# Mutations in an antibody Fv against an archaeal sulfur carrier protein

The target was the molybdopterin synthase sulfur carrier subunit of Candidatus Lokiarchaeota. The site comprised a helical surface of hydrophobic, polar and charged residues, together with its flanking loops.

Target sequence: MLKDFNVINIKTSFLSLLADIVGKEEISLSFDSPLTIREILVLLSSMIGRNFEENIFSSMGTLNKYIILGINGKDIRRFDGLDSIIKDGDEISFLPAIAGG

Starting Fv: VH: QVQLVQSGAEVKKPGASVKVSCKAFGYTSPSYGAHWVRQAPGQGLEWVGWIWMKVDYANYAQKFQGRVTMTRDTSISTAYMELSRLRSDDTAVYYCARAEIMRYRLDIWGQGTMVTVSS VL: DIQMTQSPSSVSASVGDRVTIACRASESIRPFFNWYQQRPGKAPQLLIYAASNLASGVPSRFSGSGSGTDFTLTINSLQPEDFATYYCQQFSYRSSTFGGGTKLEIK

Modelled complex:
């Protein structure tokens, strides 16, 4: 059976305390079209539920300042932030951060 | 601006299925979710589930697992909700409503579709 | 699943009155909390999102507050068009929950 060449496969990883909160160290996702980080967060929200939603987002529905998101080991701020487009084979990492002065 | 227009009222017998449509008119963002919320006569609102218009992904409230299927046809900007094995307590107005991704609110609602289940 | 408990279930009030409606979540929740207004025979309409933000076109006599488990909707100087049923909601892509509603009736 031929594989669908348009399928995008990615890996999301939750580091440090976030793995305990989410209950998994890793989640693999597959989809048929390019998605932004923002859209990936919605998929994870629907799959994981409140443990993810409440720890990733602030009270105003923006990214919690204690969370760093990376694409292939680089902070998303080096790209288009939450609007960064995810490609086949990308790894998205979630890690806790301490706000620094 | 953006409007959601739902299919007309339905009368069904117990055990049958019903499929309600929700078509979006006007400009809408390229990625949003169609949420389905029902309201039995004289009762409150009950969330049924949602389907993502951009990605073929749906999630249903546990109460409806196994009886509800949500689909979409992006070429005509239409979401569908099908509820099977209908019972009299499924009699309700079924609303579709839009949530733009990451906006965490239902900002646009369809007019509702009355589904009556009676013998 | 979160349970959302609204009180009172109904209230009678006169034009010009101040009305406060409460919603309590069964456990502490984050900012994904909304209020909707539903006039008789009409679909619900978004009134307040993220506990305290007015939706587009909503008059300033409406306000929302609260966090954790306790949330309130306040209507200052009630107008004839405000007689409706009000619903709170905890929004979740996995399992959204609405309160039971509060019917605001004209006295």
């Amino acid at each position: 059976m031929l594989k669908d060449f348009n399928v995008i496969n990615i890996k999301t990883s939750f580091l440090s305390l976030l793995a305990d909160i989410v209950g998994k160290e890793e989640i693999s996702l597959s989809f048929d079209s390019p998605l932004t980080i923002r859209e990936i967060l919605v998929l994870l929200s629907s799959m994981i539920g409140r443990n993810f939603e409440e720890n990733i987002f602030s009270s105003m529905g923006t990214l919690n300042k204690y969370i760093i998101l990376g694409i292939n080991g680089k902070d998303i701020r080096r790209f288009d932030g939450l609007d960064s487009i995810i490609k086949d084979g990308d790894e998205i990492s979630f890690l806790p951060a301490i706000a620094g002065g | 601006q953006v409007q959601l227009v739902q299919s007309g009222a339905e009368v069904k017998k117990p055990g049958a299925s019903v499929k309600v449509s929700c078509k979006a008119f006007g400009y809408t963002s390229p990625s949003y979710g169609a949420h389905w919320v029902r309201q039995a006569p004289g009762q409150g609102l009950e969330w049924v589930g949602w389907i993502w218009m951009k990605v073929d992904y749906a999630n249903y409230a546990q109460k409806f697992q196994g009886r509800v299927t949500m689909t979409r046809d992006t070429s005509i900007s239409t979401a569908y909700m099908e509820l099977s094995r209908l019972r009299s307590d499924d009699t309700a107005v079924y609303y579709c409503a839009r949530a733009e991704i990451m906006r965490y609110r239902l900002d646009i609602w369809g007019q509702g579709t009355m589904v009556t289940v009676s013998s | 699943d979160i349970q959302m408990t609204q009180s009172p279930s109904s209230v009678s009030a006169s034009v010009g009155d101040r009305v406060t409606i409460a919603c309590r979540a069964s456990e502490s929740i984050r900012p994904f909390f909304n209020w909707y207004q539903q006039r008789p025979g009409k679909a619900p309409q978004l009134l307040i999102y993220a506990a305290s933000n007015l939706a587009s076109g909503v008059p300033s006599r409406f306000s929302g507050s609260g966090s954790g488990t306790d949330f309130t909707l306040t209507i200052n100087s009630l107008q004839p068009e405000d007689f409706a049923t009000y619903y709170c909601q905890q929004f979740s892509y996995r399992s959204s929950t609405f309160g039971g509603g509060t019917k605001l009736e004209i006295k």

All structures, and all gains or losses in binding, were computed rather than measured. Numbering is sequential along each chain; antibody residues carry the prefix VH or VL, and unprefixed residues belong to the target.

## Step 1: VH V55P

VH V55, in CDR-H2, rested against L35. The proline variant was flagged as probably binding far more loosely than the starting design. It yielded no reliable model of the complex; proline may have distorted the loop's backbone.

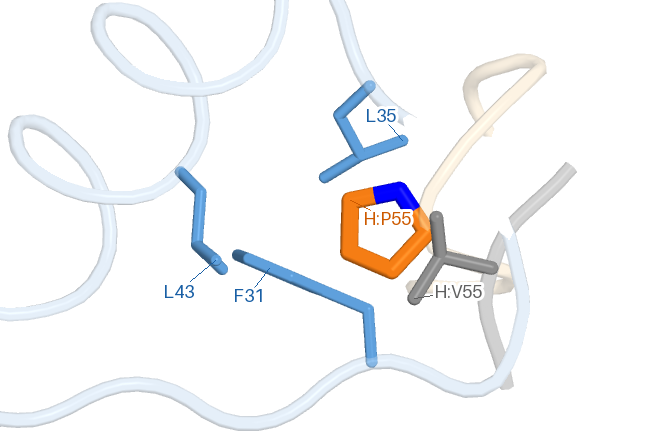
VH V55P near F31, L35 and L43, with the old side chain gray, the new one orange and target residues blue. The close-ups each come from a single predicted structure, whose polar contacts are dashed; a bond that most other predictions lack is treated as absent in the text.

## Step 2: VH K54V + VL R94S

VH K54 (CDR-H2) touched L35, formed a salt bridge with E39 and hydrogen-bonded to the P34 backbone. VL R94 (CDR-L3) touched S46 and G49 and bonded to the M47 backbone. With both replaced, binding was expected to be far poorer. The Fv could not be placed reliably. Losing the salt bridge was a plausible cause, although the mutations were not separated here.

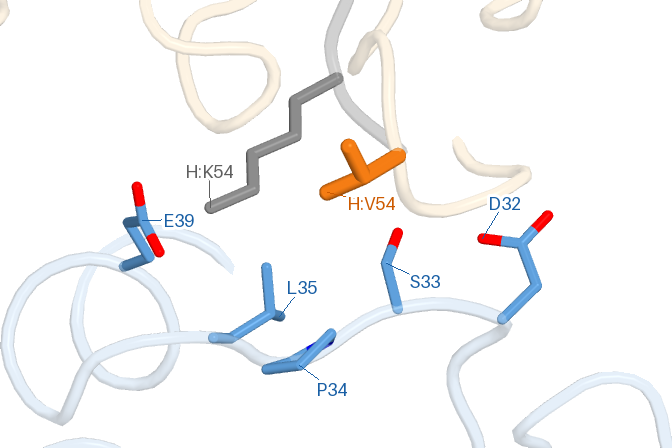
VH K54V near P34, L35 and E39.

## Step 3: VL P31D

VL P31, in CDR-L1, lay against S59. Compared with the starting design, the aspartate variant showed a predicted gain in affinity and was carried forward. VL D31 hydrogen-bonded to S59, suggesting that a polar partner suited this loop serine. Elsewhere, VH N59 gained a bond to S46.

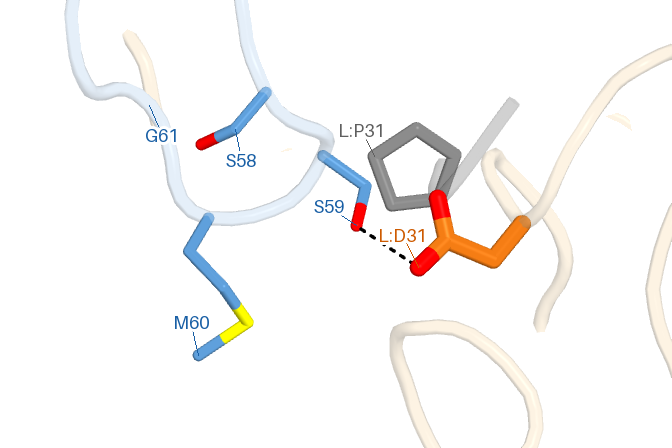
VL P31D beside S58, S59, M60 and G61.

## Step 4: VL F32Y + VL S92G

VL F32 (CDR-L1) contacted E54 and S59, while VL S92 (CDR-L3) touched R50 and hydrogen-bonded to E53. Set against the best design so far, the variant was modelled as a weaker binder. Tyrosine reached more residues and bonded to the F57 backbone, but glycine lost the E53 bond, and R50 lost its contacts with VL I2, VL E27 and VL S28. These losses may have outweighed the gains.

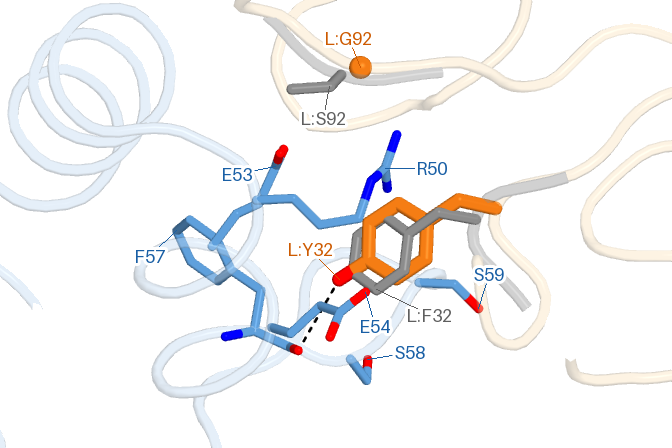
VL F32Y + VL S92G near R50, E53, E54 and F57.

## Step 5: VL Y49L + VL Y93E

Framework residue VL Y49 touched M60; VL Y93 (CDR-L3) contacted V42 and S46, its backbone bonding to S46 and E53. Predicted affinity was maintained, and the pair was not kept. Leucine still met M60, and glutamate preserved both backbone bonds, perhaps explaining why its like charge near E53 was tolerated.

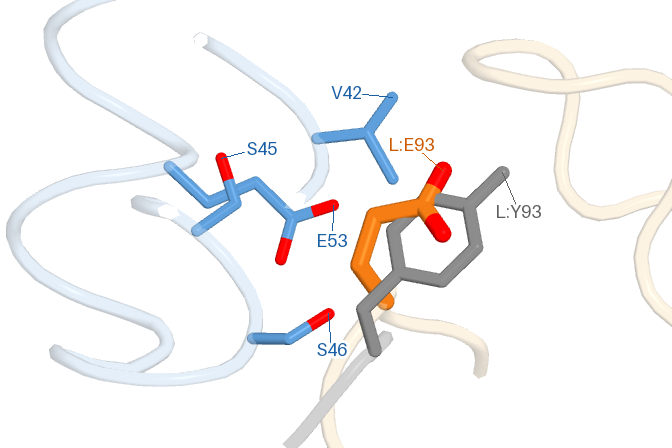
VL Y93E near V42, S45, S46 and E53.

## Step 6: VH W52F

VH W52, in CDR-H2, lay against helix residues E39 and L43. Phenylalanine gave a far better predicted binder and was retained. It kept both contacts and added L35, while VH V55 reached F31 and VH I101 reached R38. Removing the bulky indole may have let the surrounding loops settle closer.

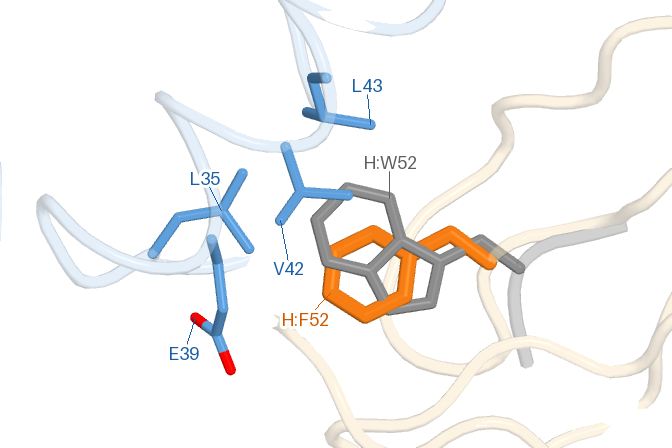
VH W52F among L35, E39, V42 and L43.

## Step 7: VL Y93F

VL Y93 still touched V42 and S46. The phenylalanine variant was predicted to be indistinguishable from the best design so far and was set aside. The V42 contact and both backbone bonds persisted, suggesting that the hydroxyl contributed little.

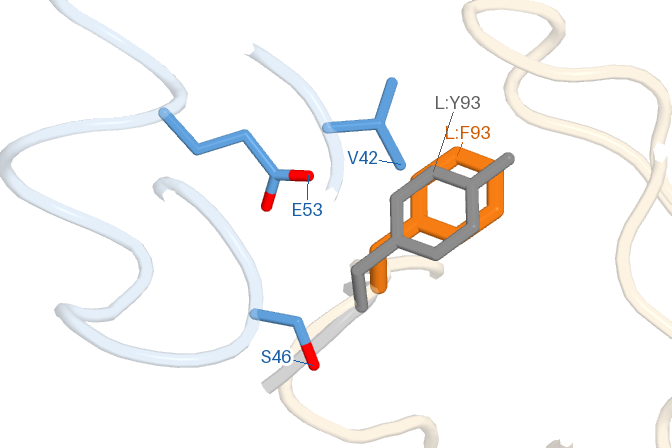
VL Y93F near V42, S46 and E53.

## Step 8: VH S31R

VH S31, in CDR-H1, hydrogen-bonded to E39. With arginine there, binding was expected to be poorer. Despite its complementary charge, arginine only leaned against E39, without a salt bridge. In this background, the lost hydrogen bond apparently went uncompensated.

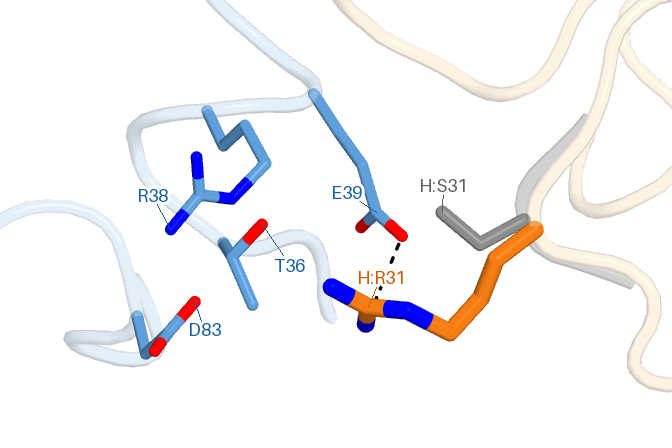
VH S31R near T36, R38, E39 and D83.

## Step 9: VL S92Y

VL S92 sat against R50 and bonded to E53. Relative to the best design so far, the tyrosine variant showed a large loss of predicted affinity. It still touched R50 but bonded to E54 instead. The ring was probably too large to reproduce serine's fit beside E53.

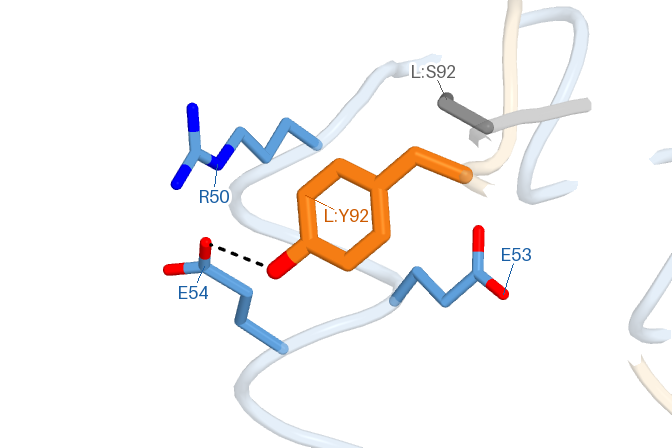
VL S92Y near R50, E53 and E54.

## Step 10: VL S92N

The same serine, with its R50 contact and E53 bond, was changed to asparagine. This variant was computed to be a weaker binder than the best design so far. Both interactions survived, so the contacts did not explain the result.

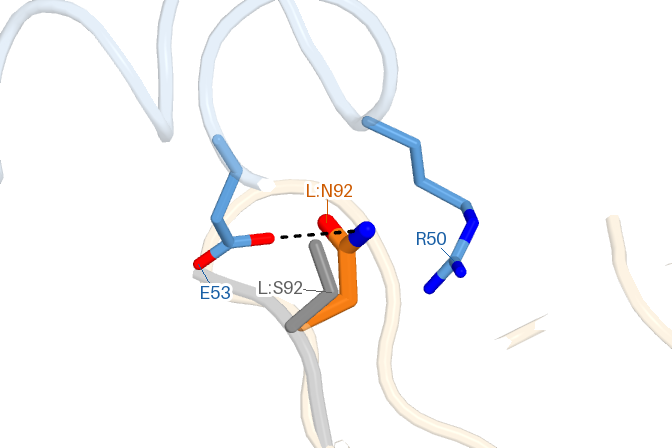
VL S92N beside R50 and E53.

## Step 11: VH M102G + VL R94S

VH M102, in CDR-H3, contacted R38, V42, F57, G61 and L82. VL R94 touched S46 and G49 and bonded to the M47 and I48 backbones. Predicted affinity improved, and both mutations were carried forward.

Glycine only grazed the target, and serine kept the S46 and G49 contacts without arginine's bonds. However, VH Y57 and VH N59 gained bonds to the M47 and S46 backbones, respectively. Shortening two long side chains may have let CDR-H2 seat better on the helix, though neither mutation could be credited alone.

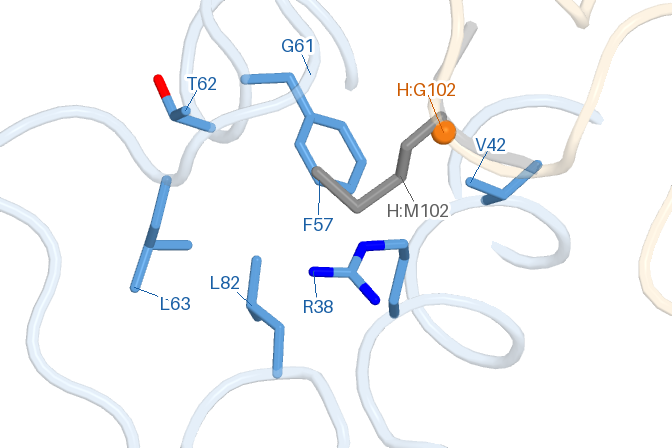
VH M102G near R38, V42, F57, G61 and L82.

## Step 12: VH F52V

VH F52 contacted L35, E39 and L43. Valine brought no predicted change in binding and was not adopted. It merely brushed L43, suggesting that the earlier gain here owed more to removing tryptophan than to phenylalanine's own contacts.

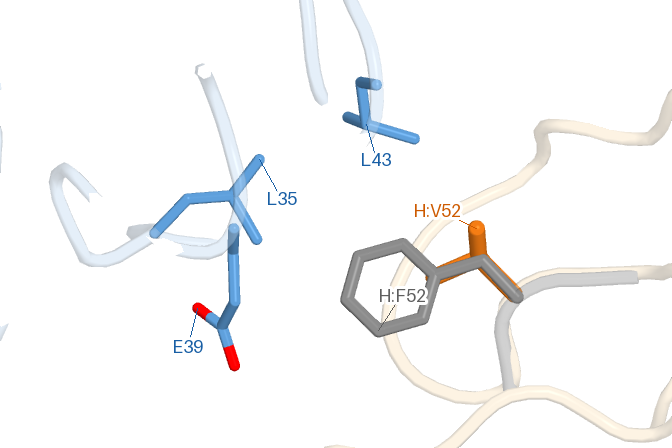
VH F52V near L35, E39 and L43.

## Step 13: VL D31N

VL D31 hydrogen-bonded to S59. Its amide counterpart was predicted to bind about as tightly as the best design so far, and aspartate stayed. Asparagine kept the bond, implying that hydrogen bonding mattered more than charge.

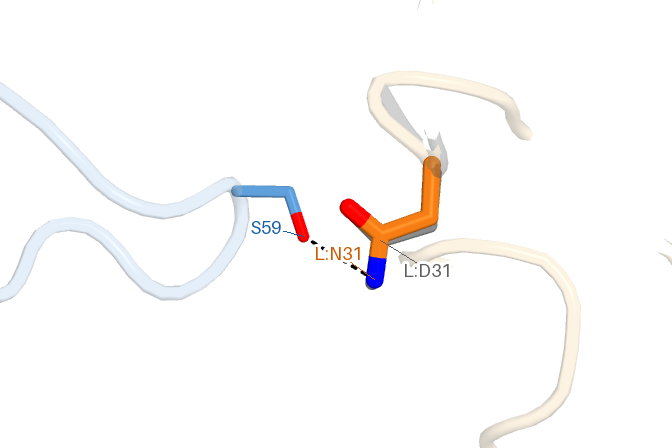
VL D31N beside S59.

## Step 14: VH Y104L

VH Y104, in CDR-H3, bonded to E53 and also touched F57, S59 and G61. With leucine substituted, binding was expected to be comparable, and tyrosine was kept. Leucine held only S59, but VL D31 and VL A50 gained packing against that residue, possibly compensating.

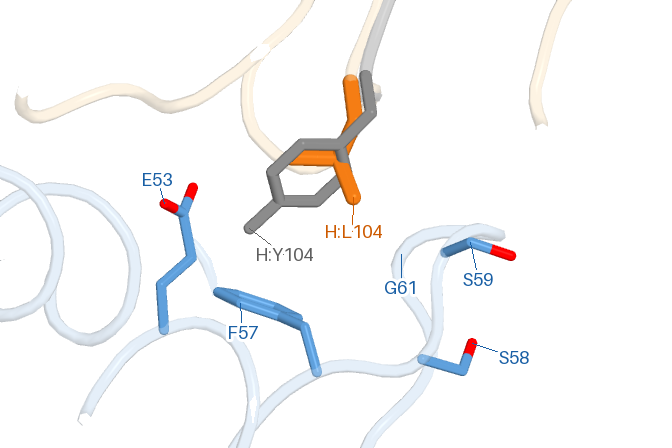
VH Y104L near E53, F57, S59 and G61.

## Step 15: VH S31R + VH N59H

VH S31 bonded to E39, and VH N59 (CDR-H2) to the side chain and backbone of S46. Computed affinity was maintained, and the pair was not adopted. Both new residues scarcely reached those partners. The contacts did not explain why the pair was tolerated when arginine alone had been unfavorable in an earlier background.

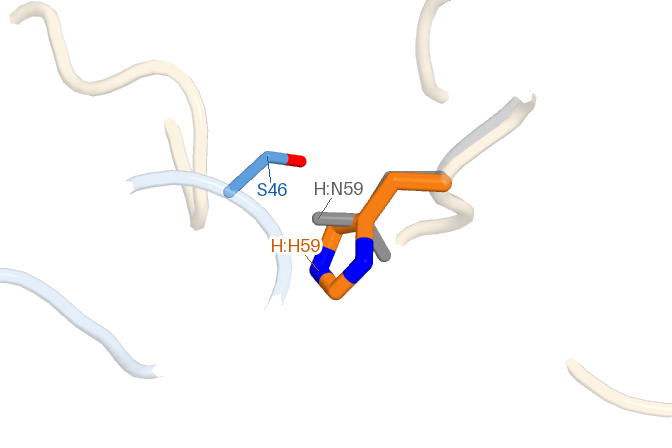
VH N59H beside S46.

## Step 16: VH Y57N + VL D31N

VH Y57, in CDR-H2, lay across L43, S46 and M47, bonding to S46 and the M47 backbone; VL D31 bonded to S59. The pair gave a worse predicted binder. VL N31 kept its bond, whereas VH N57 retained only the L43 contact. Because VL D31N alone had been neutral, losing tyrosine's reach along the helix was the likely cause.

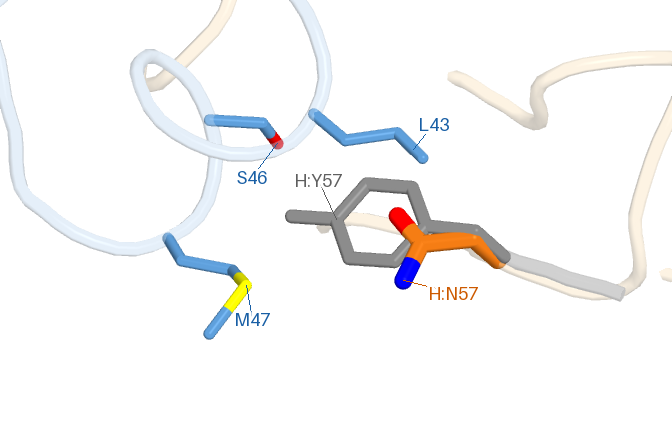
VH Y57N near L43, S46 and M47.

## Step 17: VH V55N

VH V55 rested on L35. The asparagine variant was predicted to be indistinguishable from the best design so far, which stayed unchanged. It made only glancing contact with F31, L35 and L43, suggesting that proline's earlier penalty arose from backbone constraint more than lost packing.

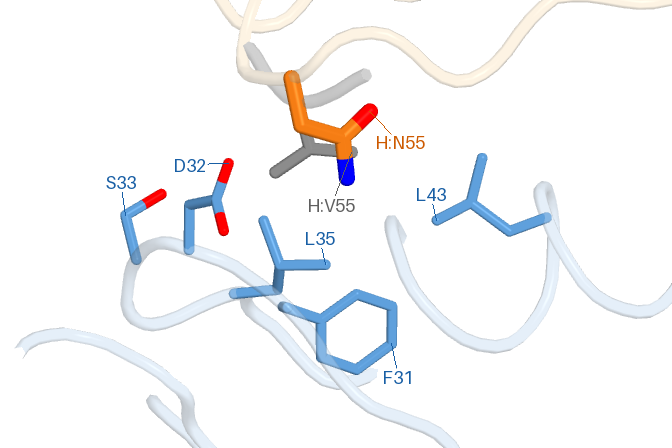
VH V55N near F31, L35 and L43.

## VH W52F + VH M102G + VL P31D + VL R94S

The best design overall carried these four mutations and was predicted to bind far better than the starting Fv, with a confidently modelled interface.

Final Fv: VH: QVQLVQSGAEVKKPGASVKVSCKAFGYTSPSYGAHWVRQAPGQGLEWVGWIFMKVDYANYAQKFQGRVTMTRDTSISTAYMELSRLRSDDTAVYYCARAEIGRYRLDIWGQGTMVTVSS VL: DIQMTQSPSSVSASVGDRVTIACRASESIRDFFNWYQQRPGKAPQLLIYAASNLASGVPSRFSGSGSGTDFTLTINSLQPEDFATYYCQQFSYSSSTFGGGTKLEIK

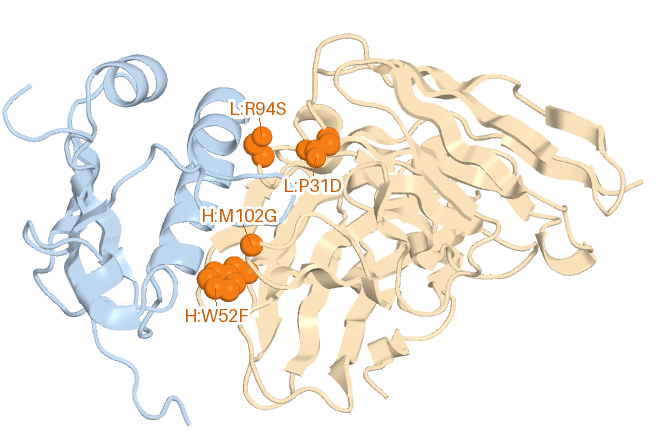
The final complex, with the target pale blue, the Fv pale orange and side chains that differ from the start as orange spheres.

## What the predictions favored

CDR-H2 carried much of the modelled interface. The predictions favored a long, hydrogen-bonding aromatic, VH Y57, across L43, S46 and M47, and probably a positive charge, VH K54, opposite E39. On the light chain, they favored a small hydroxyl, VL S92, beside R50 and E53, and aspartate or asparagine at VL 31 to bond with S59.

Several positions appeared to benefit from less bulk: phenylalanine or valine served at VH 52, and glycine at VH 102 was favored together with serine at VL 94. VL 93, which bonded through its backbone, and VH 104 tolerated the substitutions tried.

The predictions argued against proline at VH 55 or VL 31, tryptophan at VH 52, and larger side chains at VL 92. Arginine at VH 31 offered no predicted benefit, despite the nearby E39.